Tuning a nanobody against a Mycolicibacterium acyltransferase

The target was an acyltransferase from Mycolicibacterium, possibly a single domain of the full protein. The site was a surface of strands and loops, with hydrophobic side chains lying among charged ones.

Target sequence: MRWILMRVRVKDMQAPPFWIGQGFQLHVGPNAKLRGCNHLFIDRYNDWRIEGELIVGDNVRFAPKATLSVHSKVVLGDNSQFAECVSIHDNTHLGAENDVPFHFRPRDAAPIIVGQNVWVGAKATILMGVTIGDNVVVAANAVVTKDIPPGVIVGGVPARIIGKTVKEADPTAG

Starting nanobody (VHH): QVQLVESGGGLVQAGGSLRLSCAASGSDLELYMMGWYRQAPGKQRELVAAIFSKGSTHYADSVKGRFTLSRDNAKNTVYLQMNSLKPEDTAVYYCNVRTVKKYWGQGTQVTVSS

This is the structural model for those sequences.
């Protein structure tokens, strides 16, 4: 049932999701655009709210309890993995209305772009407007607030470069 | 769907300068990271510089301070200004854009003579 509803709403899906776990909560807004999602693995208790555009590359995996909120655009590259309790939110309530309580303020949103072969550690958070390059590792509990170049390891709050996943020569060729 | 055309390569004396251009065609390209890679004979392709949609840049250690990457989102074009060129910079330079997939240009040869 869950994956059938997802197939009806996802454009360009060429193969069913590999797995959709128990308790997956999916909200698809009236203007949402969902694309790709081939060989997608979604473990139990994921919670996805899609109001904008979501593009998922091939062979992407979500461990349990990940939260995805898309109001502008989120792109997830091929072979990327999101560990337990990861949060991806391309939006916030910090709009410019100073005299308005936060929950009444308009949403501000900016695209999140995640490259291929990215590993996002458990409980990490990716915030709006961030681009993450290919072959990046985001350490557990990190909060990513700024763009991340390819081939590095980031950690901390806010996340910063703490190592490399590849030498200066990047073997990724298309 | 995405096409990339590099230009500006050539032969230059050590200490000289070149400016590479990469024109991209496709939709929504201003949202994506673009960059330059290079490959010398017998070597692996390596990252030279990347520029993000909002203009922040990243450079390989071997080119920091000598190369400057810039981007014109209205034209979907990136420019690599290469100064103080060394023979070690001799390579084929490839433009790249990273969407859901990676796209590459055909490459432009840069040769730095002693």
């Amino acid at each position: 049932m869950r994956w059938i509803l997802m197939r009806v709403r996802v454009k360009d899906m060429q193969a069913p999701p590999f797995w959709i776990g128990q308790g997956f909560q999916l909200h698809v807004g009236p203007n949402a655009k969902l694309r790709g999602c081939n060989h997608l693995f979604i473990d139990r208790y994921n919670d996805w709210r899609i109001e904008g555009e979501l593009i998922v590359g091939d062979n992407v995996r979500f461990a349990p309890k990940a939260t995805l909120s898309v109001h502008s655009k989120v792109v997830l590259g091929d072979n990327s993995q999101f560990a337990e309790c990861v949060s991806i939110h391309d939006n916030t309530h910090l709009g410019a209305e100073n005299d308005v309580p936060f929950h009444f303020r308009p949403r501000d949103a900016a695209p999140i772009i995640v490259g291929q072969n990215v590993w996002v550690g458990a409980k990490a958070t990716i915030l709006m407007g961030v681009t993450i390059g290919d072959n990046v590792v985001v350490a557990a509990n990190a909060v990513v607030t700024k763009d991340i170049p390819p081939g590095v390891i980031v950690g901390g709050v806010p996340a910063r470069i703490i190592g490399k996943t590849v030498k200066e020569a990047d073997p990724t060729a298309g | 769907q995405v096409q990339l055309v590099e230009s500006g390569g050539g032969l230059v004396q050590a200490g000289g300068s070149l400016r590479l251009s990469c024109a991209a065609s496709g939709s929504d390209l201003e949202l994506y990271m673009m960059g330059w890679y290079r490959q010398a004979p017998g070597k692996q392709r390596e990252l030279v510089a990347a520029i993000f949609s909002k203009g922040s840049t990243h450079y390989a250690d071997s080119v920091k301070g000598r190369f400057t990457l810039s981007r014109d989102n209205a034209k979907n074009t990136v420019y690599l200004q290469m100064n103080s060129l060394k023979p070690e910079d001799t390579a084929v330079y490839y433009c790249n854009v990273r969407t859901v997939k990676k796209y590459w240009g055909q490459g432009t040869q840069v040769t730095v003579s002693s």

All structures and outcomes here were computed, and none was tested at the bench. Numbering runs sequentially along each chain and follows no antibody scheme.

In the starting model, the binder's CDR1 lay against target Lys73 and Ile113, CDR2 against Gly129, Thr131 and the loop from Asp147 to Pro149, and CDR3 against Gln116 and Asp134. Each round was built on and compared with the best design so far, called the reference.

1. K54F replaced a CDR2 lysine that hydrogen-bonded to the backbone of target Gly129. The substitution was strongly disfavored by the calculation. The nanobody could no longer be placed reliably, perhaps because a phenyl ring has no donor to offer a backbone carbonyl.

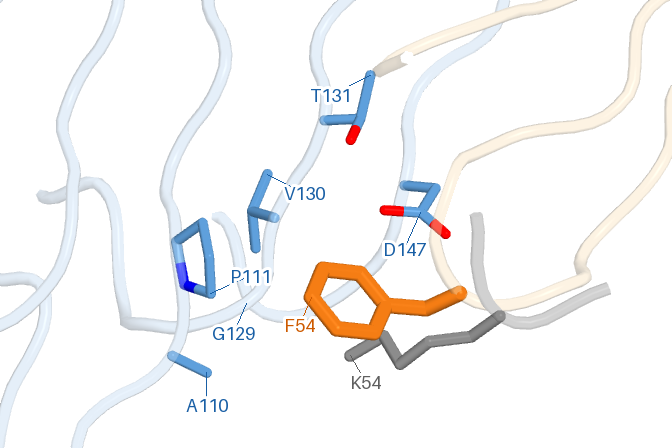
K54F near target Gly129, Thr131 and Asp147, overlaid on the earlier pose, with the old side chain gray, the new one orange and target residues blue. Only one of the repeated predictions is pictured each time, with dashes for its possible hydrogen bonds; some don't hold up in repeat predictions, and the text doesn't count them.

2. F52W enlarged the CDR2 ring that rested on target Thr131, Asp147, Ile148 and Pro149. This was predicted to be very harmful. No dependable binding mode emerged, which suggested that the indole was too bulky for the space.

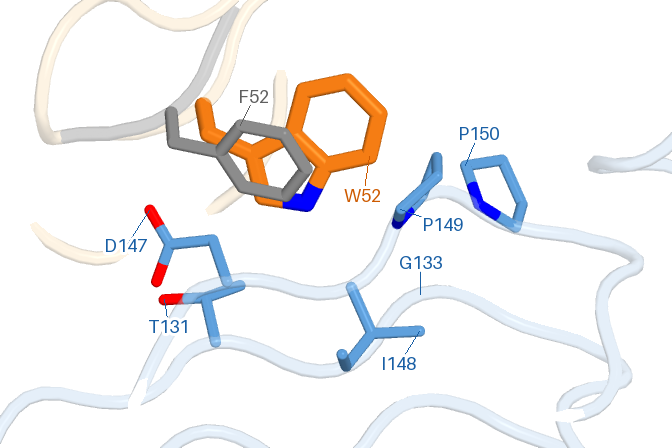
F52W with target Thr131, Gly133 and Asp147 to Pro150.

3. F52Y added a hydroxyl to the same ring, beside target Thr131 and the Asp147 loop. The calculation strongly disfavored it. The docking became uncertain, leaving no contacts to interpret, though the hydroxyl may have lacked room or a polar partner.

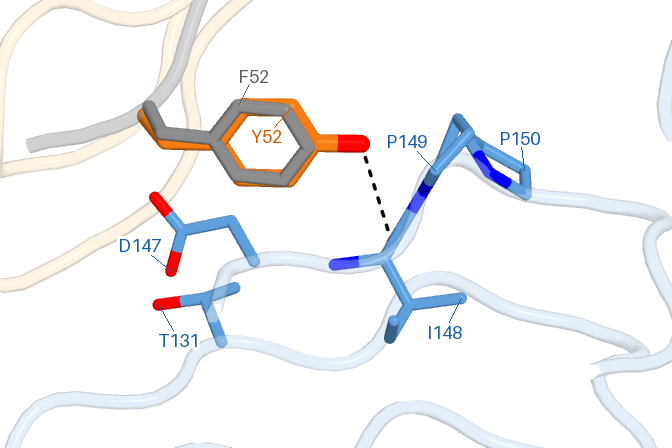
F52Y with target Thr131 and Asp147 to Pro150.

4. F52T exchanged that ring, which reached from target Thr131 to Pro149, for a small polar side chain. It was predicted to be harmful. Thr52 still touched Thr131 and Asp147 and hydrogen-bonded to the latter, but missed Ile148 and Pro149, while binder Ser56 lost its own bond to Asp147. Extra CDR1 packing apparently did not make up the difference.

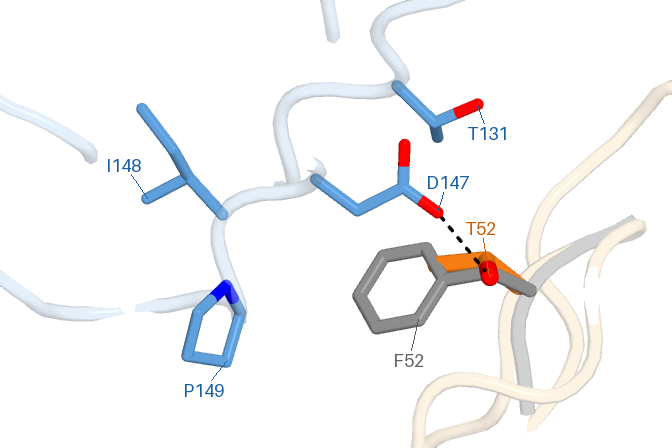
F52T with target Thr131 and Asp147 to Pro149.

5. F52R put a flexible cation where the phenylalanine had met target Thr131 and the Asp147 loop. It was heavily disfavored by the calculation. No trustworthy complex was found, so the nearby acid was probably no substitute for a snug nonpolar fit.

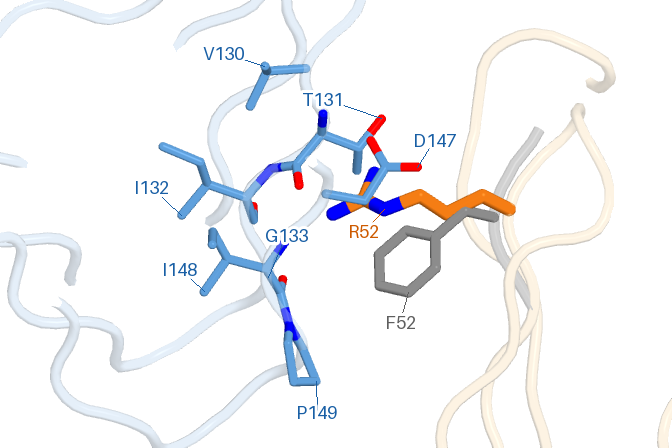
F52R overlaid on the earlier pose, with target Val130 to Gly133 and Asp147 to Pro149.

6. M33I changed a CDR1 methionine that touched target Pro150. The calculation favored it, and it became the reference. Ile33 leaned on target Thr131 instead, and binder Glu30 gained a salt bridge to target Lys73, although binder Arg98 lost some packing. The shorter, branched side chain may have seated CDR1 better.

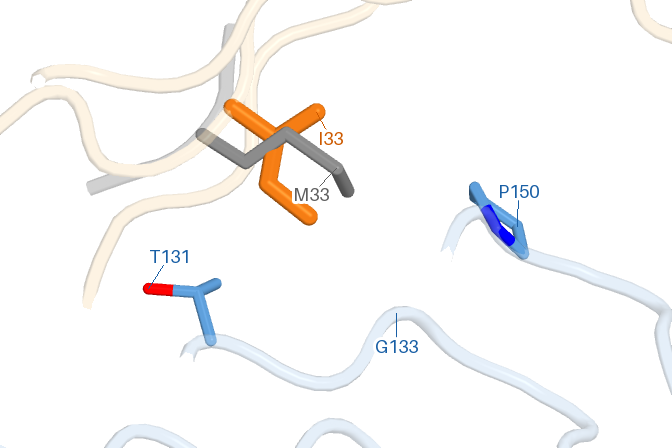
M33I with target Thr131, Gly133 and Pro150.

7. F52L made position 52 aliphatic, removing a ring that in this reference contacted target Thr131, Asp147 and Ile148. The substitution was predicted to be very harmful. Leu52 reached Asp147 and Pro149 but not Thr131 or Ile148, and the bond from binder Ser56 to Asp147 disappeared. Hydrophobicity alone seemed insufficient without the flat phenyl shape.

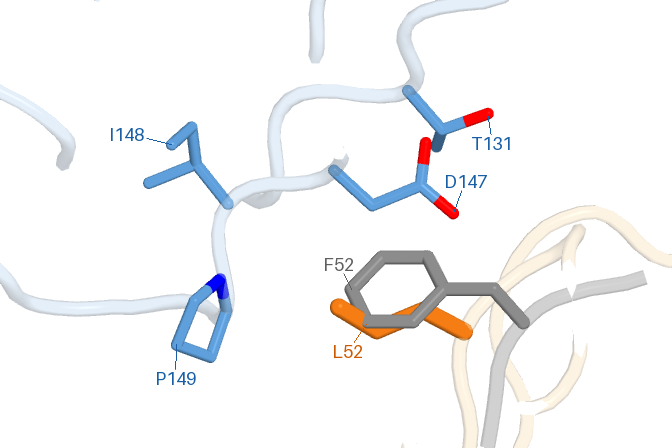
F52L with target Thr131 and Asp147 to Pro149.

8. Y32F removed the hydroxyl from a CDR1 tyrosine that hydrogen-bonded to target Lys73 and lay against Ile113. This was predicted to be harmless but no improvement, so the reference kept Tyr32. Phe32 held the Ile113 contact without the hydrogen bond, implying that the hydroxyl contributed little.

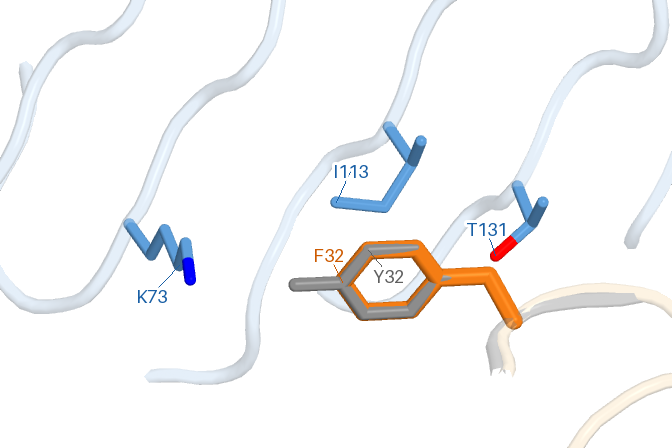
Y32F with target Lys73, Ile113 and Thr131.

9. R98N shortened and neutralized a CDR3 arginine that formed a salt bridge with target Asp134. It was disfavored by the calculation. Asn98 merely touched Asp134, and the nanobody shifted. Binder Asp28 replaced Glu30 at target Lys73, and binder Val100 gained a backbone hydrogen bond with target Asp78, but binder Tyr32 and Ser56 lost their hydrogen bonds. The arginine's charge pair had probably helped anchor the orientation.

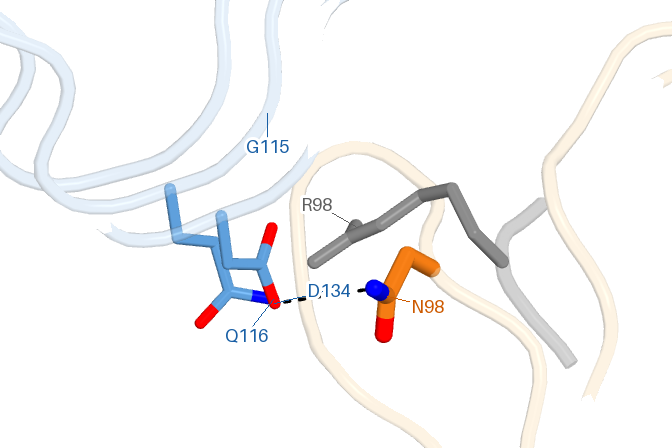
R98N with target Gly115, Gln116 and Asp134.

10. K102S replaced a CDR3 lysine that also lay against target Asp134 in a salt bridge. It was predicted to be helpful and was carried forward. Ser102 hydrogen-bonded to Asp134 in a shifted pose, where binder Arg98 touched target Gly115 and binder Lys101 paired with target Asp78, though binder Ser56 lost its bond to target Asp147. With Arg98 already serving Asp134, a small neutral partner may have let CDR3 settle better.

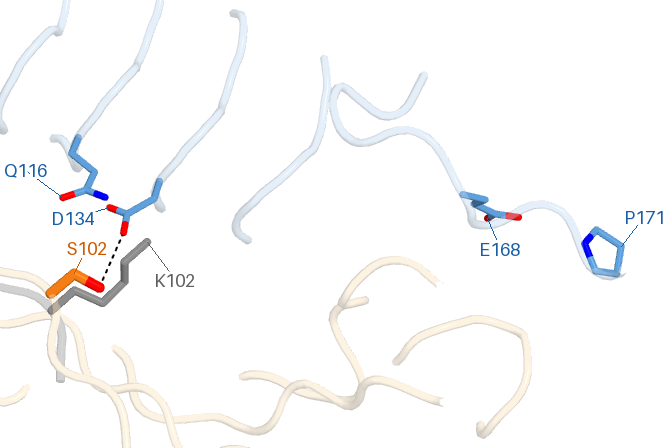
K102S with target Gln116, Asp134, Glu168 and Pro171.

11. S56W placed a large aromatic group at a CDR2 serine that now only grazed target Asp147. The calculation disfavored it. Trp56 lay against target Asp147 and Pro149, but the bridge from binder Lys101 to target Asp78 was lost. Covering a carboxylate without hydrogen-bonding to it may have cost more than the packing returned.

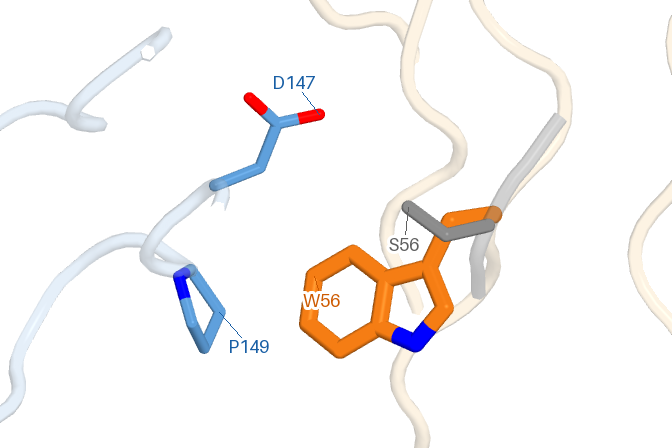
S56W with target Asp147 and Pro149.

12. S56N and T57I were made together in CDR2, where Ser56 brushed target Asp147 and Thr57 had no consistent target contact. The pair was favored by the calculation and joined the reference. Asn56 hydrogen-bonded to Asp147, while Ile57 found no steady partner. The amide's longer reach was a plausible explanation, but neither substitution was tested alone.

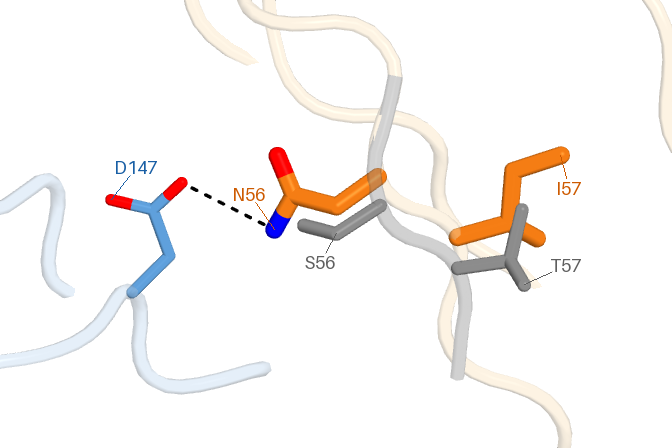
S56N and T57I with target Asp147.

13. Y32M and F52N replaced the CDR1 ring at target Lys73 and Ile113 and the CDR2 ring at target Thr131 and Asp147 to Pro149. The combination was predicted to be very harmful. It gave no reliable placement, consistent with the earlier sensitivity of position 52, although the blame could not be divided.

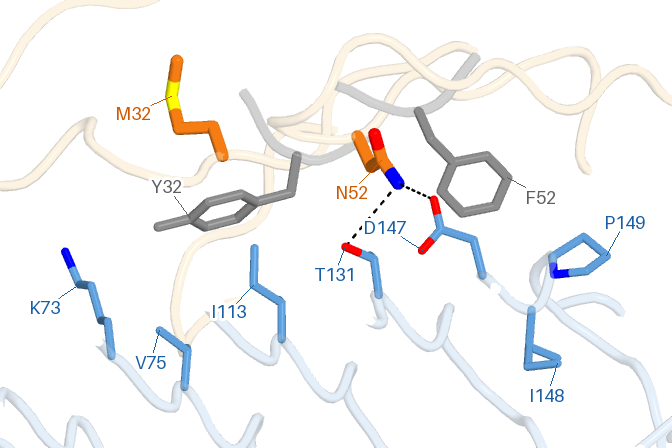
Y32M and F52N with target Lys73, Ile113, Thr131 and Asp147 to Pro149.

14. Y32M and F52H again removed the tyrosine from target Lys73 and Ile113, this time with an imidazole replacing the phenyl ring at Thr131 and the Asp147 loop. The calculation strongly disfavored the pair. The complex was again poorly defined. Histidine may have been too small and polar, but the methionine could also have contributed.

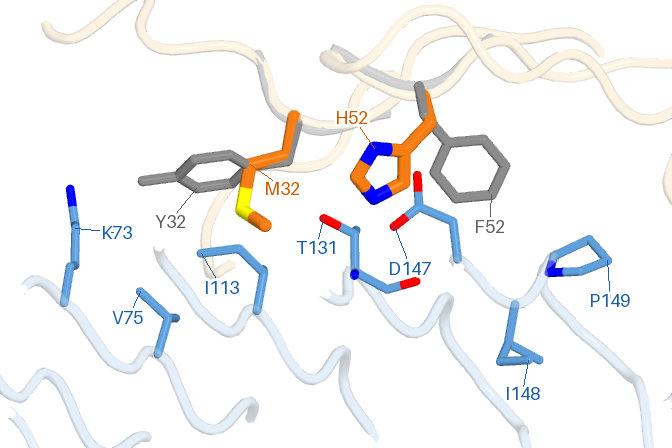
Y32M and F52H overlaid on the earlier pose, with target Lys73, Ile113, Thr131 and Asp147 to Pro149.

15. Y32V put a short branched side chain in place of the tyrosine that bonded to target Lys73 and rested on Ile113. It was predicted to be very harmful. Val32 touched target Ile113 and Thr131, but in CDR3, Arg98 lost its hydrogen bond to target Gln116, Val100 its contact with target Val75, and Lys101 its bridge to target Asp78. Since phenylalanine had been tolerated, the ring probably helped hold the neighboring loop in place.

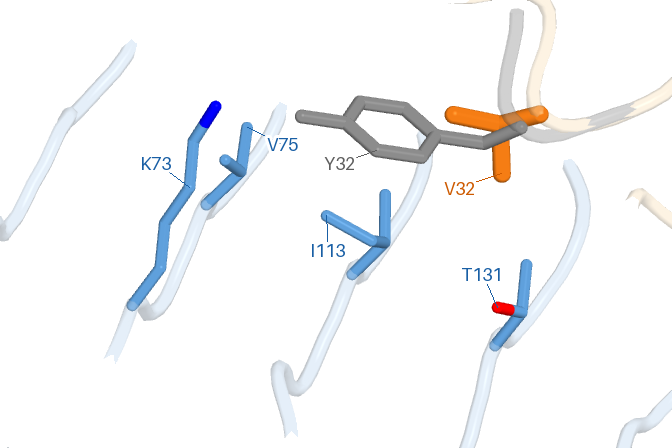
Y32V with target Lys73, Val75, Ile113 and Thr131.

The best design was the reference from round 12, carrying M33I, S56N, T57I and K102S. The calculation favored it over the start by a large margin.

Final sequence: QVQLVESGGGLVQAGGSLRLSCAASGSDLELYIMGWYRQAPGKQRELVAAIFSKGNIHYADSVKGRFTLSRDNAKNTVYLQMNSLKPEDTAVYYCNVRTVKSYWGQGTQVTVSS

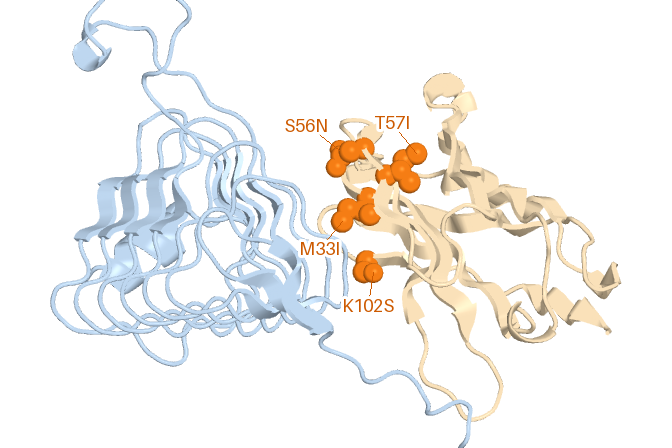
The final complex, with the target pale blue, the binder pale orange and the substituted side chains as orange spheres.

Overall, the predictions favored a binder built around aromatic packing. Position 52 needed phenylalanine against target Thr131 and Asp147 to Pro149, while position 32 accepted tyrosine or phenylalanine over target Ile113. Next to them, isoleucine was preferred to methionine at 33.

Around that core, the predictions favored polar partners for the target's acids: Arg98 and a small Ser102 for Asp134, and Asn56, tested only alongside Ile57, for Asp147. Binder Lys54 was best left to bond with the target backbone at Gly129. Salt bridges from binder Glu30 to target Lys73 and binder Lys101 to target Asp78 accompanied the gains but were not tested directly. The changes to avoid were any of the tested replacements for Phe52, a small aliphatic residue at 32, bulky aromatics at 54 or 56, and trading Arg98 for a short neutral side chain.